Client: The target is a metal-sulfur cluster assembly factor from Verrucomicrobiota: MIREEALWEALRRVVDPELGCNIVDLGLVYELECREDRVRVHMTTTNPGCPLEGVLVAGAQQALLSVPGVTEAEVIVVHDPPWHPGLVRPEGWSDLHARD

The starting nanobody, numbered sequentially like the target, is: QVQLQESGGGLVQAGGSLRLSCAASEHDDGIELLGWFRQAPGKEREFVAAIELESDSTYYADSVKGRFTISRDNAKRTQYLQMSSLKPEDTAVYYCAALEYTVLGGRPRLTVYWGQGTQVTVSS

Structure prediction before any mutation:
Amino acid sequence: MIREEALWEALRRVVDPELGCNIVDLGLVYELECREDRVRVHMTTTNPGCPLEGVLVAGAQQALLSVPGVTEAEVIVVHDPPWHPGLVRPEGWSDLHARD
Amino acid sequence: QVQLQESGGGLVQAGGSLRLSCAASEHDDGIELLGWFRQAPGKEREFVAAIELESDSTYYADSVKGRFTISRDNAKRTQYLQMSSLKPEDTAVYYCAALEYTVLGGRPRLTVYWGQGTQVTVSS
Repeated sequence: MIREEALWEALRRVVDPELGCNIVDLGLVYELECREDRVRVHMTTTNPGCPLEGVLVAGAQQALLSVPGVTEAEVIVVHDPPWHPGLVRPEGWSDLHARD
Repeated sequence: QVQLQESGGGLVQAGGSLRLSCAASEHDDGIELLGWFRQAPGKEREFVAAIELESDSTYYADSVKGRFTISRDNAKRTQYLQMSSLKPEDTAVYYCAALEYTVLGGRPRLTVYWGQGTQVTVSS
């Protein structure tokens, strides 16, 4: 019905506007659950109280809703465990390229 | 700005060992992880190993796990990649890297510093 890989692909389109890297490769997505036509994501931000939290949540929600078969998407922000740079996936290192 | 300098690359026979070194030009308190990547001809750059500075936790690509060991010496601002049981498929340009995370004025920044690369060639 809903392909989980399509949900991950959709989330990879959500880019943190401050860091320039997608939220999956940054390690911001802690949990993805899909039941029938409903999707739930637990995610975090790099800083508690980040002013961009709402932008990231809205972006994640819209991305999930863009996947065929998804009628409801819930994005829950959590801060336990706290994010740290060690959660950045290896794929994210290559995408971050140093600025010259 | 931090600059990374690799050394220790070269030609080695299959089954042999080699130790790569990477020195940072200056201290940077924002550096949180150190790592190694490699790129073989005609392939994309791939992750090899990483170490977190705070915890000393290490991470390895499956293809090198058990054969390669990442380590560091903070006093010398140097990271190392000990490579053992080398295979011809380990032939690549090896790049050291450092991931910097800073928050300036409430704005987070992630920056990756890359070395220039050092050639490792494993002959049969």

Consultant: All the structures and binding effects here come from computation, not measurement.

Client: What happens to binding in the E32->Y variant?

Consultant: It is predicted to go down. E32, in the binder's CDR1, rests against target P85. With tyrosine there, the model finds no reliable placement for the binder. An aromatic ring often suits a proline neighbour, so the original contact doesn't explain the loss. We keep the starting design as the parent sequence.

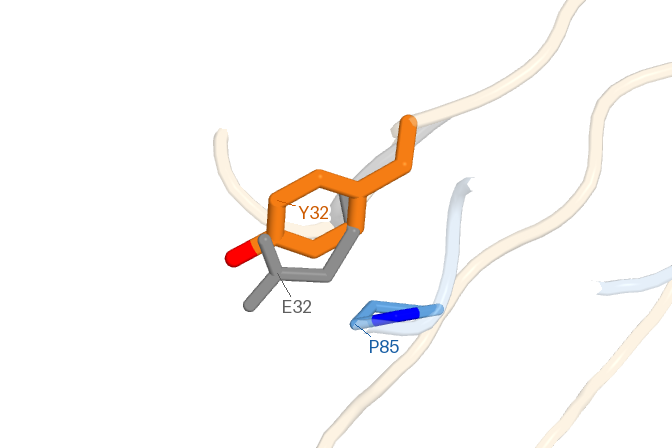
E32->Y near target P85, with the old side chain gray, the new one orange and target residues blue. In every panel, a dashed line is a polar contact in that particular model; the discussion ignores those that don't recur across predictions.

Client: Any binding penalty from L33->F?

Consultant: Yes, a large predicted penalty. L33 in CDR1 lies against target G86 and W93, and the phenylalanine variant has no dependable binding mode. Glycine lets a partner come close to the backbone, and a rigid, wider ring may not fit that space.

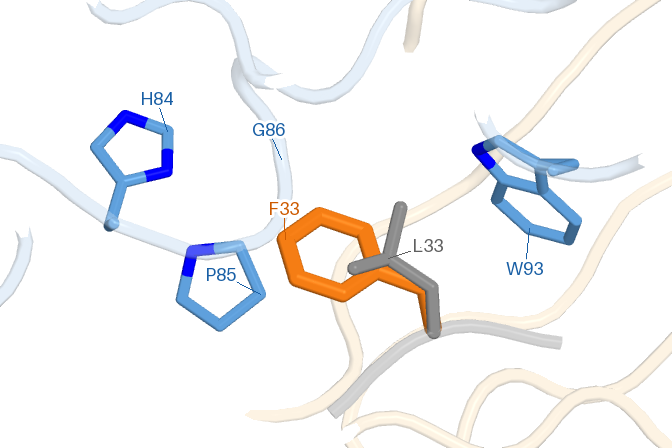
L33->F with target H84, P85, G86 and W93.

Client: Does A98->F make the binder bind the target better?

Consultant: No, it is predicted to bind worse. The binder's A98, in CDR3, only grazes target W93, and phenylalanine does no more. The added bulk buys no contact, though that alone doesn't account for the decline.

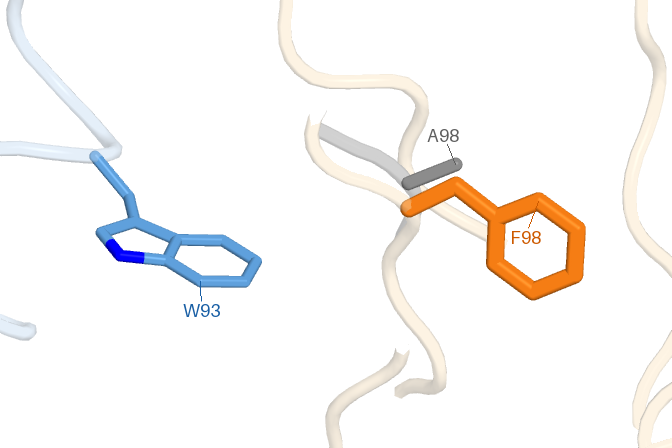
A98->F in the binder, beside target W93.

Client: Would T111->S be a step backward for this binder?

Consultant: No, a predicted step forward. T111 in CDR3 has no consistent contact with the target, whereas serine sits against target R99. That arginine also gains a salt bridge with binder E100 and a hydrogen bond with binder Y113. Dropping threonine's methyl group may let it settle among these partners. T111->S goes into the parent sequence.

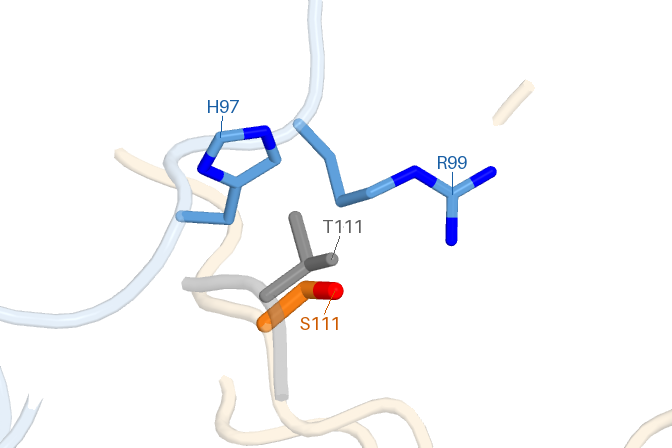
T111->S with target H97 and R99.

Client: What does G106->R do to binding?

Consultant: It likely stays put. The backbone of G106 in CDR3 hydrogen-bonds to target N47, while arginine only brushes that residue. Binder Q1 also loses a hydrogen bond to target R99. Neither bond seems essential here, but there is no gain, so the parent sequence keeps glycine.

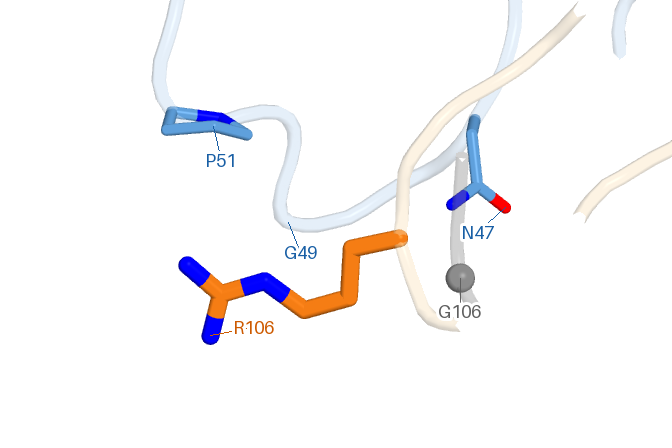
G106->R with target N47, G49 and P51.

Client: Is there a binding penalty for V112->A?

Consultant: Yes, and the predicted cost is large. V112 in CDR3 nestles against target W93 and L96, and its backbone hydrogen-bonds to the backbone of target H97 and R99. Alanine keeps L96, loses W93 and pairs with target A98 instead. Binder Y113 shifts from target R99 to A98 too, and new contacts from binder Q1 and R109 to R99 don't compensate. Valine's branched side chain probably holds the target's tail in register.

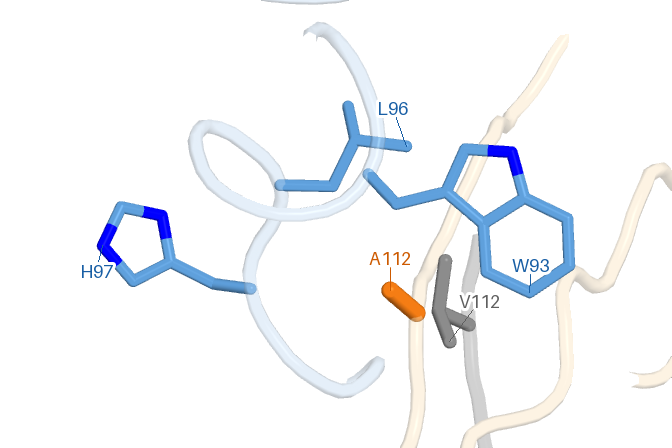
V112->A with target W93, L96 and H97.

Client: Does E32->I/L34->I/E52->Y/S111->T improve binding?

Consultant: No, predicted binding is far worse, and no trustworthy complex emerges. In the parent sequence, E32 meets target P85, L34 in CDR1 skims W93, E52 in CDR2 skims G86, and S111 touches target R99. Restoring threonine undoes an earlier gain and may contribute, but the edits arrive together, so the blame can't be assigned.

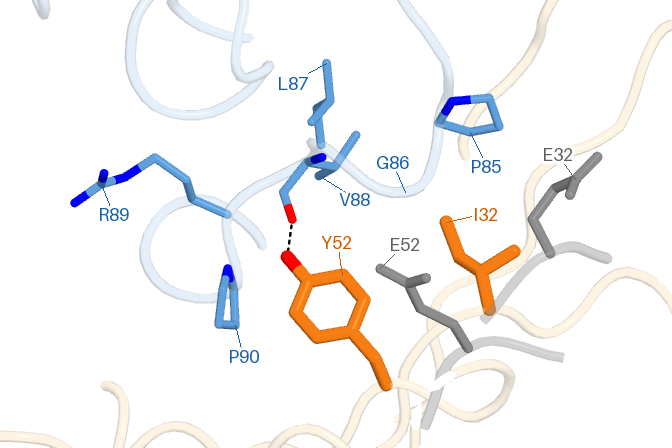
E52->Y and E32->I along target residues P85 through P90.

Client: Would L33->Q set this binder back?

Consultant: No, the predictions put it a step ahead. Leucine offers only nonpolar contact with target P85, G86 and W93. Glutamine still lies against G86 and W93, and adds hydrogen bonds to the backbone of P85, G86 and V88. A slim side chain with an amide tip seems well matched to the exposed backbone around this short helix.

Elsewhere, binder E52 closes up to target G86, and binder L110 trades target W83 for V88. The design improves despite losing the bond from binder Q1 to target R99 and the salt bridge from binder R107 to target E18. The parent sequence takes on L33->Q.

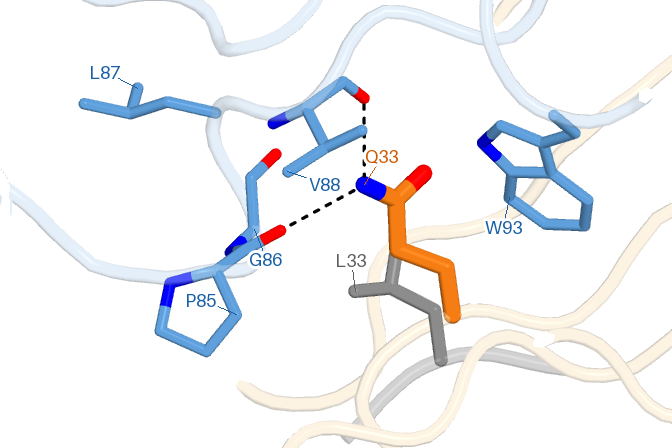
L33->Q with target P85, G86, L87, V88 and W93.

Client: What happens to binding with L110->R?

Consultant: It likely drops sharply. L110 in CDR3 sits among target L19, V88 and L96, all hydrophobic. With arginine, the binder can't be placed with confidence, plausibly because that patch offers nothing to offset a buried charge.

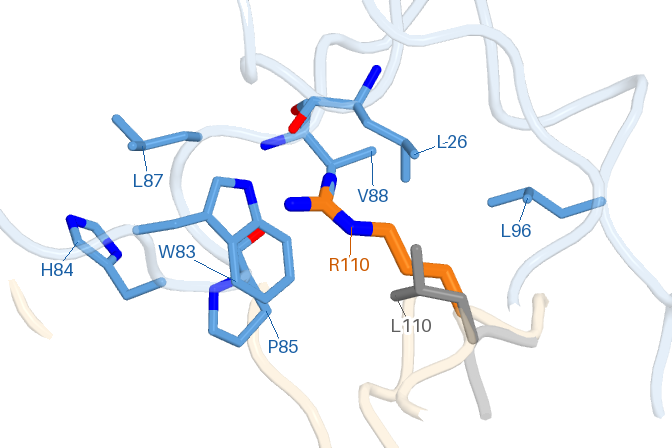
L110->R, with the variant laid onto the earlier design's pose, near target L26, W83, V88 and L96.

Client: Any binding penalty from D28->N?

Consultant: None predicted, and no bonus either. Neither aspartate nor asparagine at this CDR1 position makes lasting contact with the target, so removing the charge seems to matter little. The parent sequence is unchanged.

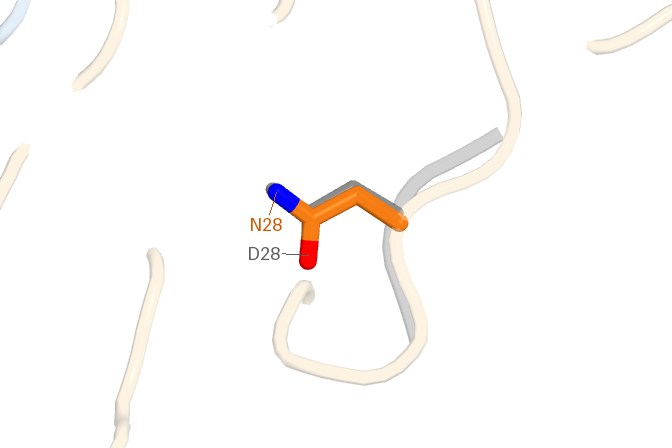
D28->N, with no target residue close enough to be drawn.

Client: Does L99->S make the binder bind any better?

Consultant: No, modelled binding is much worse. The binder's L99, in CDR3, spans target V88 and W93, and serine reaches only W93. Binder Q33 also loses its bond to the target's P85 backbone, and binder L110 loses target L19. Leucine's nonpolar bulk appears to fill this spot and steady its neighbours.

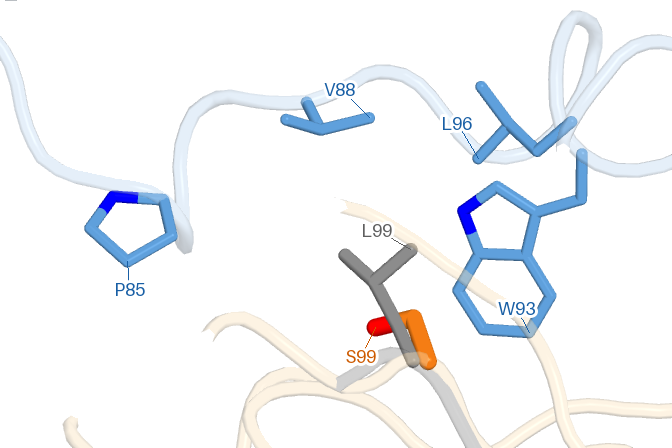
L99->S in the binder, with target P85, V88, W93 and L96.

Client: Would L99->G be a step backward?

Consultant: Yes, predicted binding worsens greatly. Glycine has no side chain to cover target V88 and W93 as leucine does, and no convincing complex forms. Together with the serine result, this suggests the position needs hydrophobic volume. Glycine may also loosen CDR3.

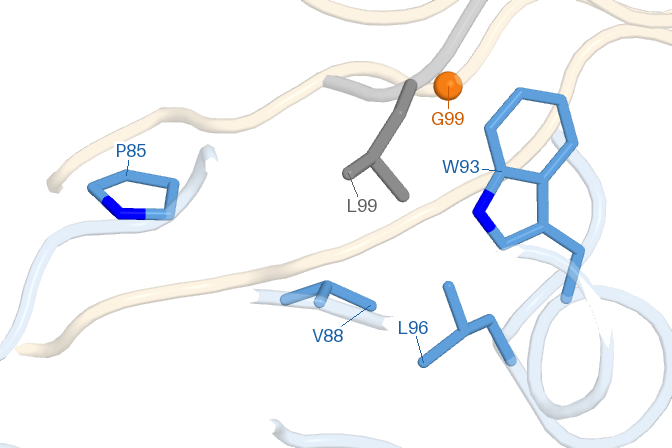
L99->G in the binder, with target P85, V88, W93 and L96.

Client: How does binding fare in the E100->I variant?

Consultant: It likely stays about level. The binder's E100, in CDR3, forms a salt bridge with target R99. Isoleucine leans against that arginine instead, and binder S111 gains a hydrogen bond to it. The new contacts may make up for the lost charge pair. The parent sequence retains glutamate.

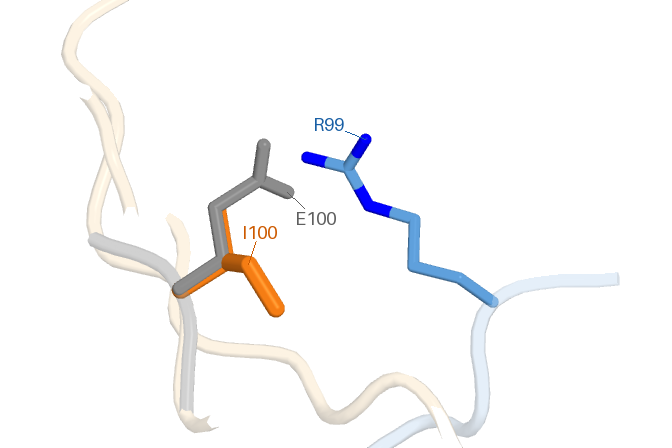
E100->I in the binder, beside target R99.

Client: Any binding penalty from D28->N/E32->Y/A50->L/L104->T?

Consultant: None; the prediction is a bonus. A50 in CDR2 scarcely reaches target P90, while leucine rests against its ring. Y32 lies on target P85, as glutamate does. Position 28 and CDR3 position 104 have no persistent target contact before or after, and binder Q1 regains its bond to target R99.

Better coverage of P90 is a plausible contributor, but no variant isolates A50->L. On their own in earlier backgrounds, D28->N is neutral and E32->Y is unfavorable, so the tyrosine's effect may depend on its surroundings. The whole set enters the parent sequence.

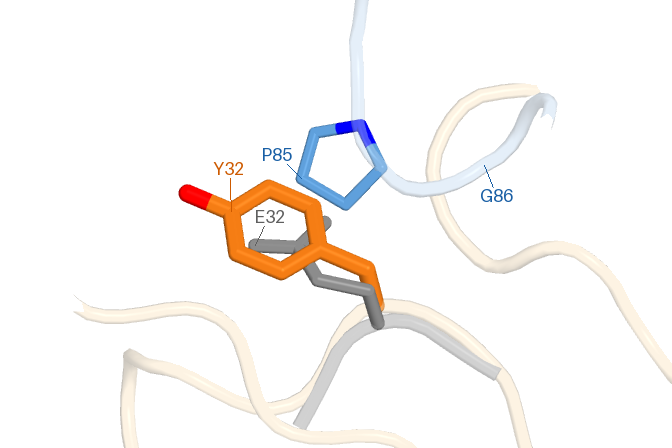
E32->Y with target P85 and G86.

Client: Does Q33->A/Y101->H/G106->L/P108->I give better binding?

Consultant: No, it is expected to bind far worse, and the model settles on no reliable arrangement. Alanine can't make Q33's hydrogen bonds to the target backbone. In CDR3, Y101 covers target W83 and P85, P108 meets target E18 and L19, and G106 now has no regular contact. Replacing glycine and proline could also reshape the loop. Any of these changes might contribute.

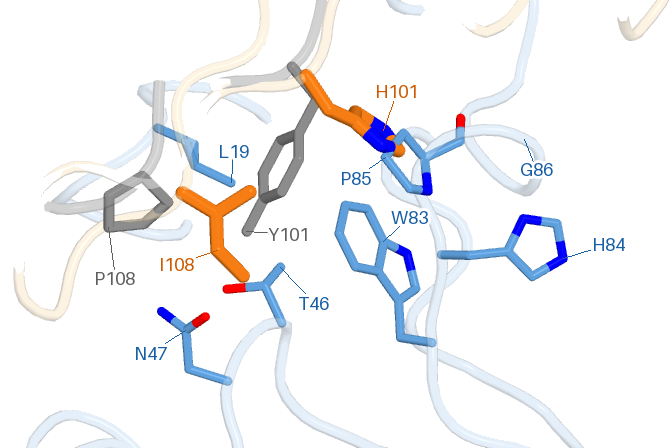
P108->I and Y101->H, with the variant laid onto the earlier design's pose, near target L19, N47, W83 and P85.

Client: Would Y32->F/L110->D/S111->W/V112->Y be a step backward?

Consultant: Yes, a long one in the predictions, and the binder docks differently. In the parent sequence, Y32 touches target P85, L110 touches V88 and L96, and S111 touches H97 and R99. None of their replacements holds a contact. Y112 abandons valine's place on target W93 and L96, along with its backbone pairing, to lie against P81 and hydrogen-bond to H84. Added charge and bulk in CDR3 may disrupt the original fit, though the individual effects can't be separated.

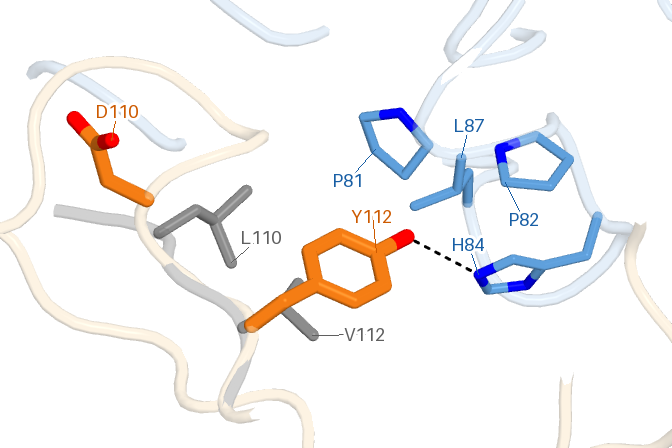
V112->Y and L110->D, with the old binder laid onto the new pose, near target P81, P82, H84 and L87.

Client: What happens to binding in the Q33->K variant?

Consultant: It likely falls steeply. Like glutamine, lysine lies against target G86 and W93 and bonds to the backbone of G86 and V88. It loses the bond to P85, which binder Y32 picks up. Binder Q1, E52 and P108 also lose their contacts with target R99, G86 and E18, respectively. Those changes look modest for such a drop. One possibility is that this close-fitting site tolerates a neutral side chain much better than a positive charge.

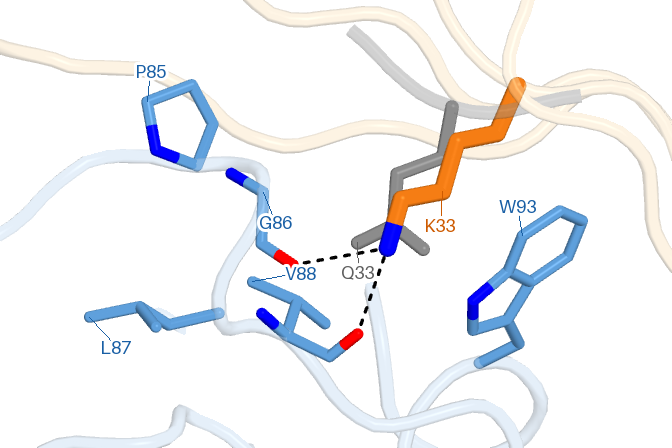
Q33->K with target P85, G86, L87, V88 and W93.

Client: Which design comes out best overall?

Consultant: The one carrying D28->N/E32->Y/L33->Q/A50->L/L104->T/T111->S. It is predicted to bind far better than the starting design, with a confidently modelled interface. Its sequence is: QVQLQESGGGLVQAGGSLRLSCAASEHNDGIYQLGWFRQAPGKEREFVALIELESDSTYYADSVKGRFTISRDNAKRTQYLQMSSLKPEDTAVYYCAALEYTVTGGRPRLSVYWGQGTQVTVSS

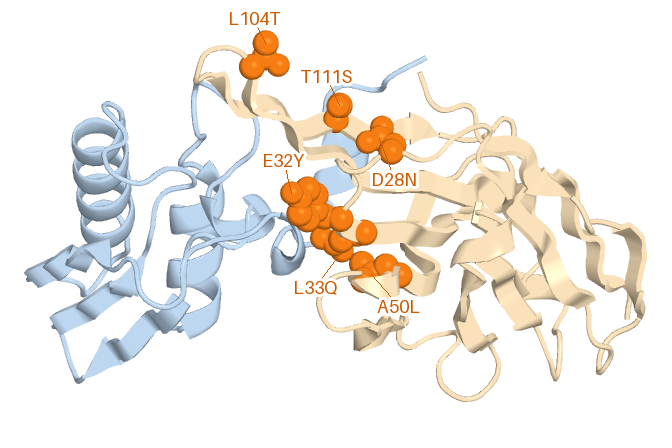
The whole final complex, with the target pale blue, the binder pale orange and side chains that differ from the start as orange spheres.

Client: So what does this target want from a binder?

Consultant: The predictions favor hydrophobic cover over target V88, W93 and L96. Binder L99, L110 and V112 supply it, with F37, A97 and W114 also surrounding W93. They favor a neutral glutamine at binder position 33 to bond with the backbone of target P85, G86 and V88. The best design also sets binder Y32 and Y101 against target P85, and F47 and L50 against P90, though their separate contributions are uncertain.

Along the target's tail, the predictions favor serine over threonine at binder position 111, and valine at 112 with its backbone paired to target H97 and R99. The salt bridge from binder E100 looks replaceable, and positions 28 and 106 tolerate the single edits tried.

In the binder, they argue against shrinking L99 or V112, putting a charge at 110, placing phenylalanine or lysine at 33, or enlarging A98 to phenylalanine.